Side-chain requirements for a minibinder against an aspartyl protease

The site considered on this aspartyl protease posed a problem of mixed chemistry. A strand offered backbone hydrogen bonds, while around it arginines and glutamates lay beside small nonpolar patches. A binder had to cover the nonpolar surface without stripping water from charged groups and leaving them unpaired.

Target sequence: MGHTVVKVKVYNPSDGSKSLDLELLVDTGSTYTWIRNDRLMRLNISPIGRRKFRTIEGRIIEREIGEAVVECMGRRATTIVVFAEKNDSEVLGLHALEGLGLEVDPITRQLKEVEAILAL

Starting minibinder, 91 residues: DDDDDDRVSIVIGYYPDDDDGGGRYRVRIMIFYEDEDDGTIRAYRFPMTTTRPDLARRFDRVLRRLRDALPPRIYRRVRRAFRRFLRMVLR

Backbone model:
Amino acid sequence: MGHTVVKVKVYNPSDGSKSLDLELLVDTGSTYTWIRNDRLMRLNISPIGRRKFRTIEGRIIEREIGEAVVECMGRRATTIVVFAEKNDSEVLGLHALEGLGLEVDPITRQLKEVEAILAL
Amino acid sequence: DDDDDDRVSIVIGYYPDDDDGGGRYRVRIMIFYEDEDDGTIRAYRFPMTTTRPDLARRFDRVLRRLRDALPPRIYRRVRRAFRRFLRMVLR
Repeated sequence: MGHTVVKVKVYNPSDGSKSLDLELLVDTGSTYTWIRNDRLMRLNISPIGRRKFRTIEGRIIEREIGEAVVECMGRRATTIVVFAEKNDSEVLGLHALEGLGLEVDPITRQLKEVEAILAL
Repeated sequence: DDDDDDRVSIVIGYYPDDDDGGGRYRVRIMIFYEDEDDGTIRAYRFPMTTTRPDLARRFDRVLRRLRDALPPRIYRRVRRAFRRFLRMVLR
């Protein structure tokens, strides 16, 4: 399976005066978006809770979560972000993609717009 | 304290409608929550196209539909997320 890396602007929903431009791997197998802890702290994004996650190896890990705005291809979405640790991958996850109305084109391996109305 | 283990994800996407109408936005409200009783993920989706002046009214209508559908603690988290979003975009 090829990989897709996209430019994403991230900022605090409560304070848009600071933002970070990141490149994130698109991972539709990840429900949430994962961003390094130090980046989220620079944006003054505070944890709002903790969640348990199962790794591919089957281990259970626990990470803090917060809320961020992600912007990609001129589209924005508020979404949960997981405070990633040093050994975690940084990824743009499925809920963010759905909020942005984007999907991975399996041929070009680039993001493309999805159909605007999915509930017919 | 209730929100530590509440398994809810509130996603609000918004972007300009590509039609030539001007001033319209496509909005995608999605709420994913895990039902404590059986562990299933329930999803609520409210796609809409609206203008900025109508945004708050449209969001209030969604909240009224959710009030009886969600546990009170989940509803309150959704309402807070909606208020934060509206403050961000109507500024």

All structures and binding outcomes described here were predicted by computation, and none was measured in an assay.

In the starting model, the binder's first strand paired with the backbone of target R76 and T78. Its second and third strands faced the target helix bearing H95, E98 and G99, and its second helix reached target P13, E67 and V69. Each mutant carried substitutions in the binder and was compared with the incumbent, the best design so far, from which it was made.

(1) For the mutant D6->P/Y14->I/A81->E, predicted affinity fell far below that of the starting design, which was retained. Originally, the backbone of loop residue D6 had hydrogen-bonded to target R51, first-strand Y14 had paired with and rested against target R76, and A81 in the second helix had no steady partner. The mutant could not be placed on the target with confidence, so the loss could not be assigned to any one substitution.

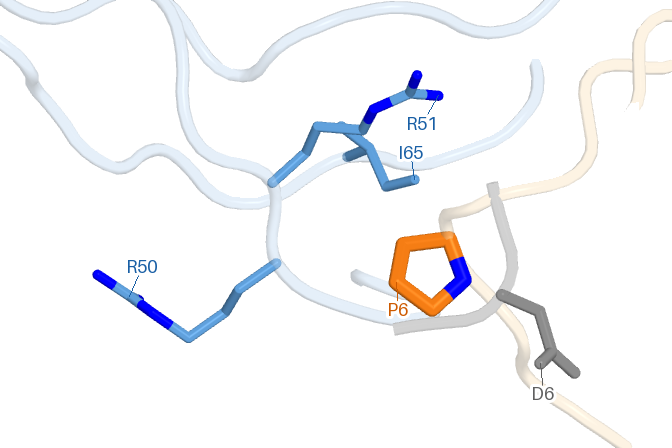
D6->P near target R50, R51 and I65, with the old side chain in gray, the new one in orange and target residues in blue. Only one of the repeated predictions is pictured each time, with dashes for its possible hydrogen bonds; only those that persist from model to model count as bonds in the text.

(2) Introducing A81->N increased the binder's predicted affinity, and the substitution was carried forward. Where alanine had made no lasting contact, asparagine hydrogen-bonded to target E67. Its amide probably supplied both the reach and the donor needed to engage that carboxylate.

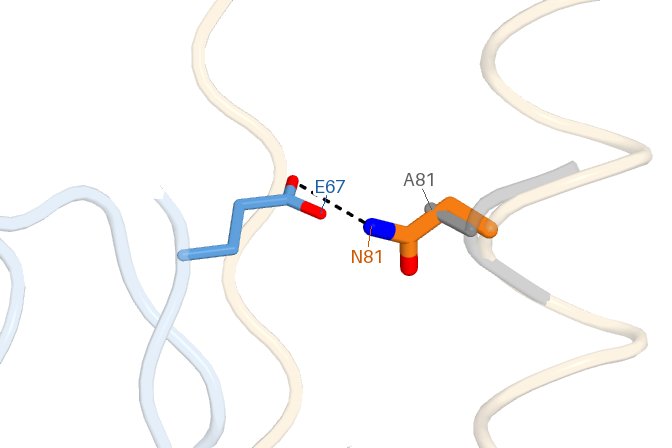
A81->N beside target E67.

(3) After R84->L, the binder showed a predicted loss in affinity, and the incumbent stood. Arginine in the second helix had formed a salt bridge with target E67, whereas leucine only grazed target P13 and S14. Such marginal contact apparently could not replace the charge pair.

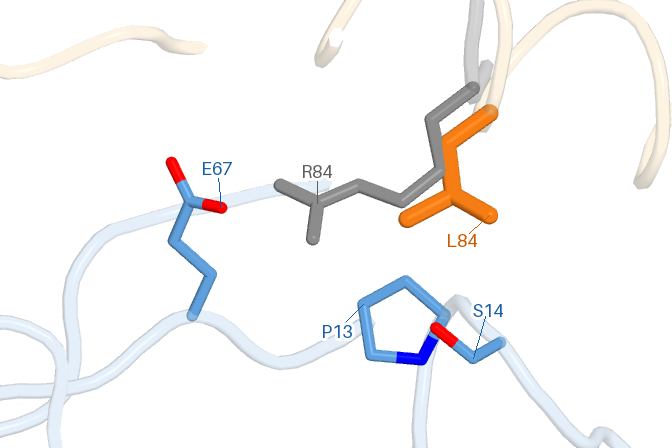
R84->L with target P13, S14 and E67.

(4) Modelled engagement of the target by the R28->Q mutant waned, so arginine was kept. From the second strand, R28 had hydrogen-bonded to the backbone of target E98 and lain against target G101. The shorter glutamine only brushed target E98 and G99, suggesting that reach mattered. A new contact between binder P47 and target L118 did not make up the difference.

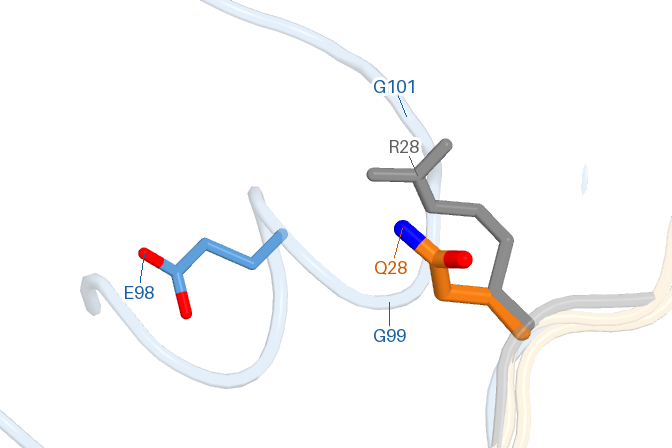
R28->Q with target E98, G99 and G101.

(5) With M30->L in the second strand, predicted affinity rose, and this mutant became the incumbent. Both side chains rested against target E98, so the contacts did not explain the gain. Leucine, being less flexible, may have lost less freedom on binding.

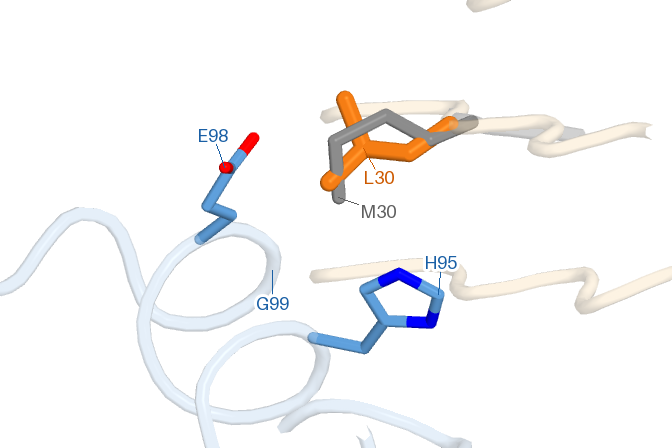
M30->L with target H95, E98 and G99.

(6) Introducing R45->K left predicted affinity essentially unchanged, and it was not adopted. Lysine preserved the salt bridge from the third strand to target E98, which suggested that either positive group could serve.

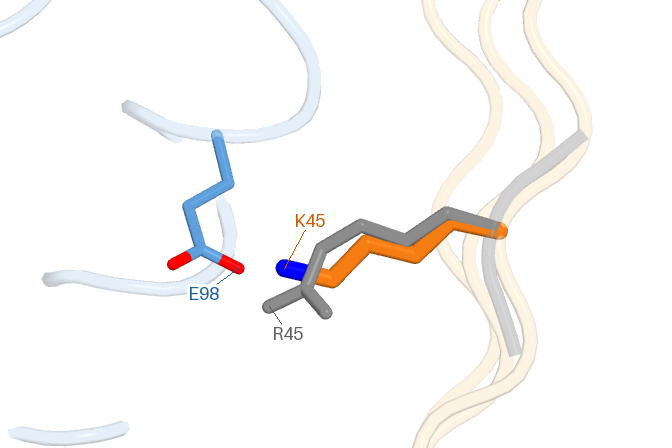
R45->K beside target E98.

(7) After M88->F, the binder showed a computed gain in affinity, and phenylalanine was carried forward. Methionine in the second helix had touched target P13, V69 and T78, whereas the ring lay against target Y11, P13, G16, V69 and R76. A broad, rigid side chain probably covered this largely nonpolar patch better. Nearby, binder R84 gained contact with target S14 and binder F85 with target V69, while binder I12 exchanged a hydrogen bond to target T78 for packing.

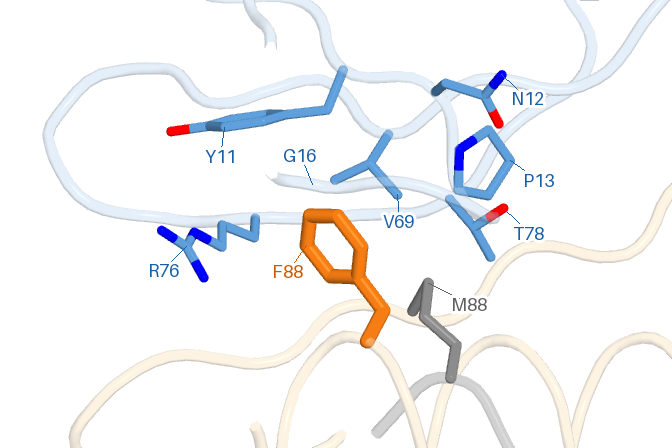
M88->F among target Y11, P13, G16, V69, R76 and T78.

(8) Predicted engagement by the Y15->E mutant waned sharply, and it was discarded. First-strand tyrosine had contacted target R75 and L100; glutamate kept only the former, and formed no salt bridge despite its opposite charge. Binder R26 and R28 now lay near the like charge of target R75, and binder I12 and F85 lost packing. These wider shifts may have contributed to the loss.

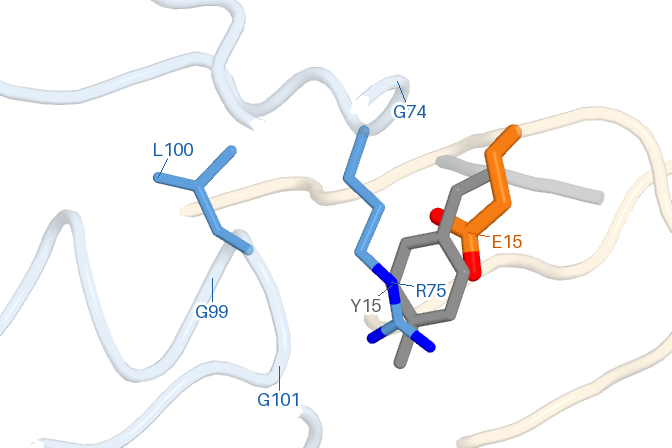
Y15->E with target G74, R75, G99, L100 and G101.

(9) For V8->Y in the first strand, predicted affinity decreased, and valine stayed. Valine had lightly touched target R51 and I80, and the larger tyrosine skimmed only the latter. Binder V11, I12 and F85 lost packing against target H95, T78 and V69, respectively. Although other contacts formed, including a salt bridge from binder R77 to target E67, the ring seemed to unsettle the interface without finding a seat of its own.

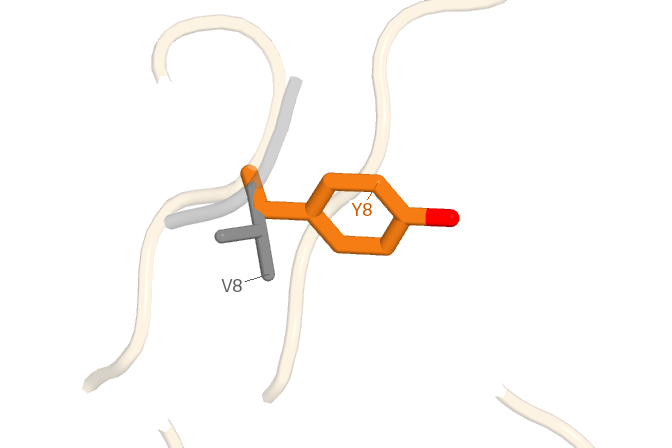
V8->Y, with no target residue near enough to be drawn.

(10) Introducing R7->G left computed affinity about the same, and the incumbent was retained. This loop position made only glancing contact with target R51 in either form, so its side chain appeared dispensable. The salt bridge from binder R77 to target E67 appeared again, with no evident benefit.

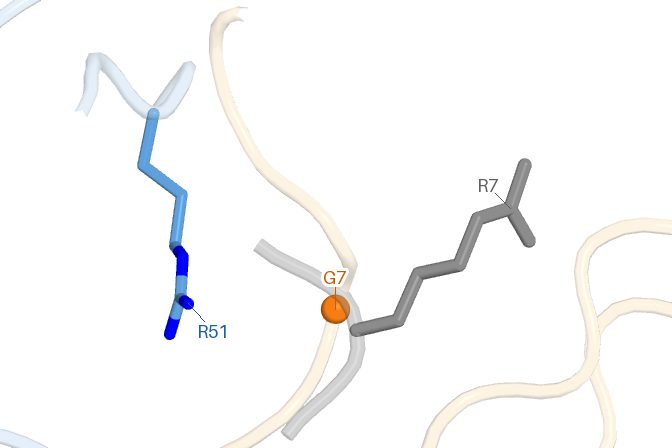
R7->G near target R51.

(11) After I10->L, the binder showed a predicted loss in affinity, and isoleucine was kept. This first-strand residue had lain at the edge of contact with target E67, T78 and T79, and leucine no longer reached E67. Binder N81 lost its hydrogen bond to target E67, and binder F85 its contact with target V69. Binder R77 paired with target E67 but approached the like charge of target R51. Moving the side-chain branch may have altered how the binder's helix sat beside its sheet.

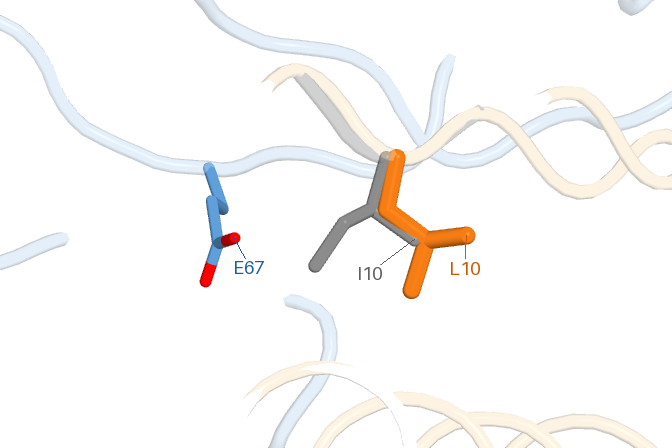
I10->L near target E67.

(12) Modelled engagement by the F32->Y mutant persisted almost unchanged, and it was not taken forward. The second-strand ring still lay against target H95, and tyrosine added a hydrogen bond to target E98. However, binder R45 lost its salbridge to that glutamate, so one polar interaction apparently replaced another.

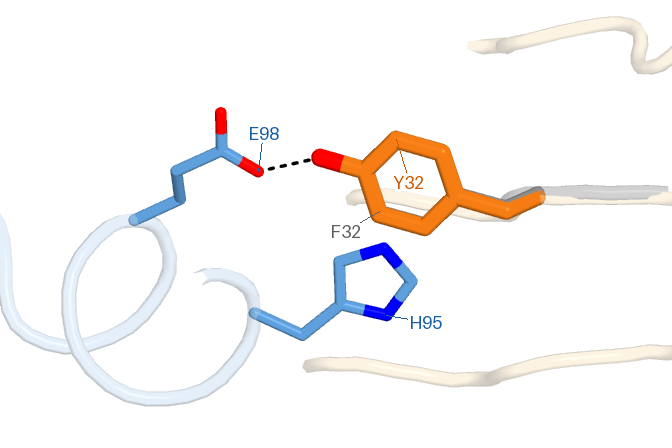
Binder F32->Y with target H95 and E98.

(13) With S9->M in the first strand, predicted affinity dropped far below that of the incumbent, which stood. Serine had hydrogen-bonded to target H95, whereas methionine lay against target Y32, R51 and I80. Binder I12 and F85 also lost packing. The position seemed to suit a small polar group much better than a long nonpolar one, even one with more neighbours.

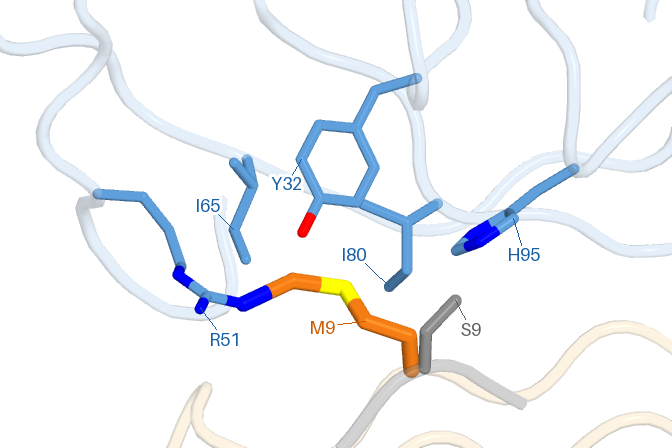
S9->M with target Y32, R51, I65, I80 and H95.

(14) Introducing F88->L greatly decreased predicted affinity, and phenylalanine remained. Of the patch that the ring had covered, leucine reached only target P13, and binder R84 and F85 lost their contacts with target S14 and V69. Together with the earlier methionine, this suggested that hydrophobicity alone was insufficient and that the ring's size and shape mattered.

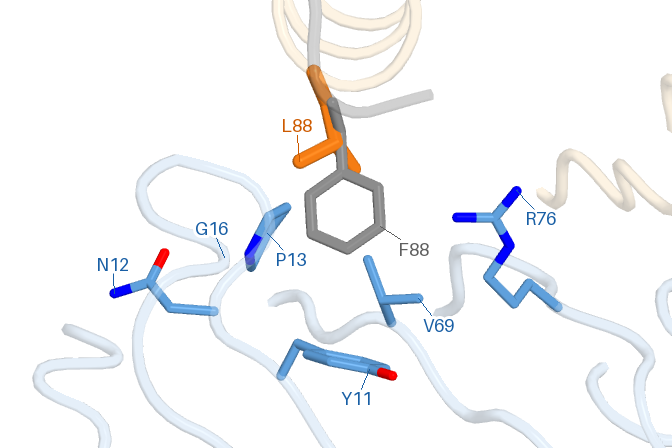
F88->L among target Y11, P13, G16, V69 and R76.

(15) After V11->M/Y15->I/D18->N, the binder showed a large predicted loss in affinity, and none of the substitutions was kept. In the first strand, methionine extended valine's contact with target H95 to target E98 and G99, and isoleucine preserved tyrosine's contacts with target R75 and L100. In the loop, asparagine removed a like-charge approach to target E113 but found no steady partner. Elsewhere, binder R45 lost its salt bridge to target E98, and binder R26 neared target R75. These changes may have outweighed the apparent local gains, but no substitution was tested alone.

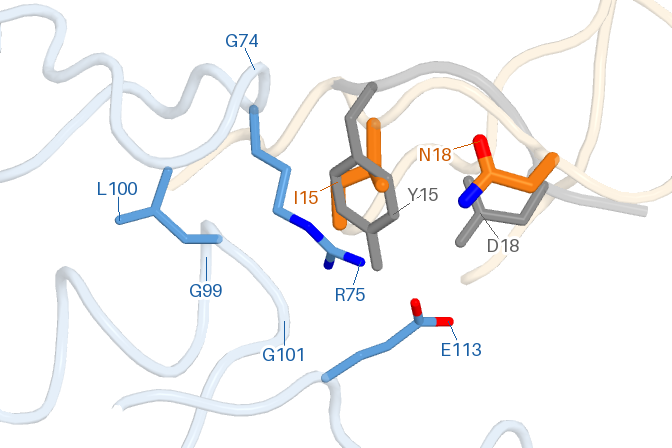
Y15->I/D18->N with target R75, G99, L100 and E113.

(16) Predicted engagement by the R7->G/Y14->W/Y15->R mutant intensified, and it became the incumbent. Tryptophan kept the backbone pairing with target R76 and added packing against target V69, R76 and A77. Arginine at position 15 stayed against target R75 despite their like charges but lost target L100, and position 7 remained marginal. Binder D5 gained a salt bridge to target R51, whose hydrogen bond to the binder's backbone passed from D6 to V8, while binder V11 and I12 lost packing. The broad indole was a plausible contributor, and R7->G had earlier been neutral alone, but the gain could be credited only to the combination.

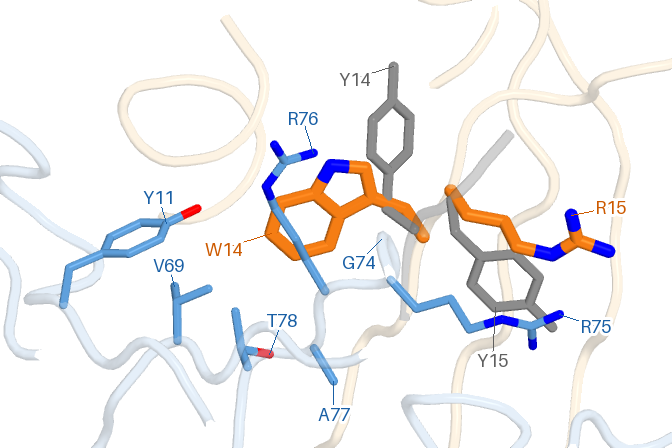
Y14->W/Y15->R with target V69, R75, R76, A77 and T78.

(17) For D6->E, predicted affinity roughly matched that of the incumbent, which was retained. Aspartate had scarcely reached target R51, and glutamate had no steady partner. Binder D5 lost its packing against that arginine, but this peripheral loop appeared tolerant of small changes.

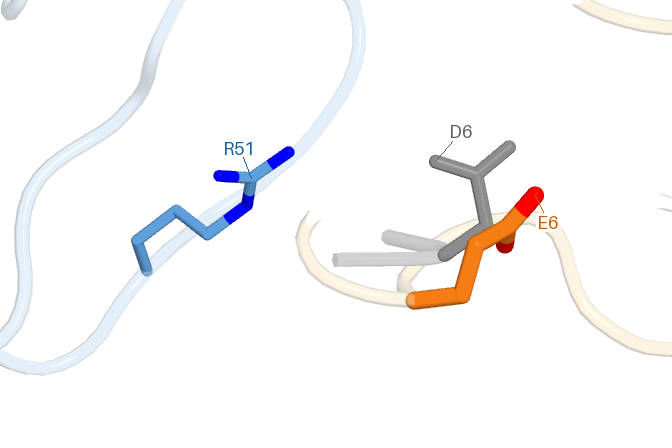
D6->E near target R51.

(18) Introducing P47->A left expected affinity about unchanged, and proline stayed. Proline had made no lasting contact from the third strand, whereas alanine touched target I117. Binder R28 meanwhile lost its hydrogen bond to target E98 and its contact with target G99, which may have cancelled any benefit.

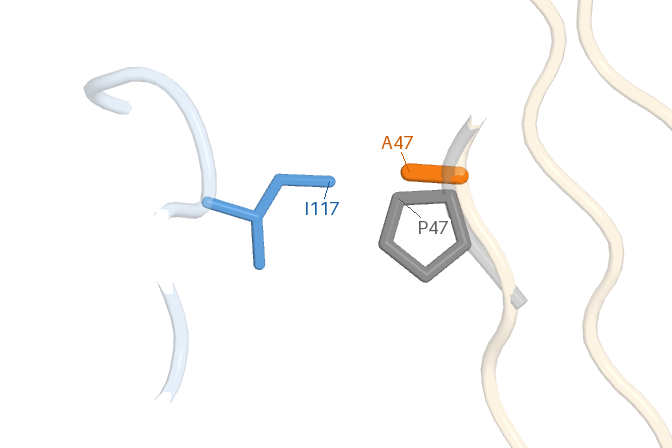
P47->A beside target I117.

The best design overall was mutant 16, which carried R7->G/Y14->W/Y15->R/M30->L/A81->N/M88->F. It was predicted to bind far better than the starting design, and its interface was modelled with confidence.

Final sequence: DDDDDDGVSIVIGWRPDDDDGGGRYRVRILIFYEDEDDGTIRAYRFPMTTTRPDLARRFDRVLRRLRDALPPRIYRRVRRNFRRFLRFVLR

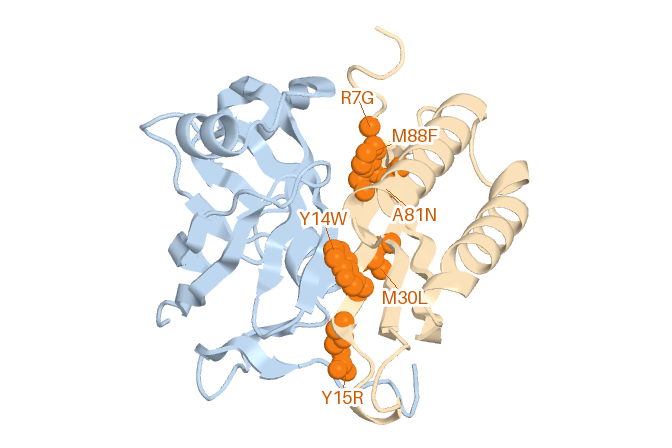
The whole final complex, with the target in pale blue, the binder in pale orange and the side chains that differ from the start as orange spheres.

Taken together, the predictions favored a binder whose first strand paired with target R76 and T78 through positions 14 and 12. Along that strand they preferred a small hydrogen-bonding residue at 9 for target H95, and beta-branched residues at 8 and 10. Tryptophan at 14 and arginine at 15 were supported only in combination. Against the target helix, they favored arginine at 28, leucine at 30 and, of the residues tried, either aromatic ring at 32 and either positive charge at 45. In the binder's second helix, they favored asparagine at 81 and arginine at 84 for target E67, with phenylalanine at 88 near the target loop bearing P13. That ring's exact seat was less certain, since in the final model it rested on target S14 while binder V89 covered target P13 and T78.

The predictions disfavored greater bulk at binder positions 8 and 9, glutamate at 15, shorter neutral replacements for the arginines at 28 and 84, and leucine at 88. A new contact often brought no predicted advantage when an established one was lost along with it.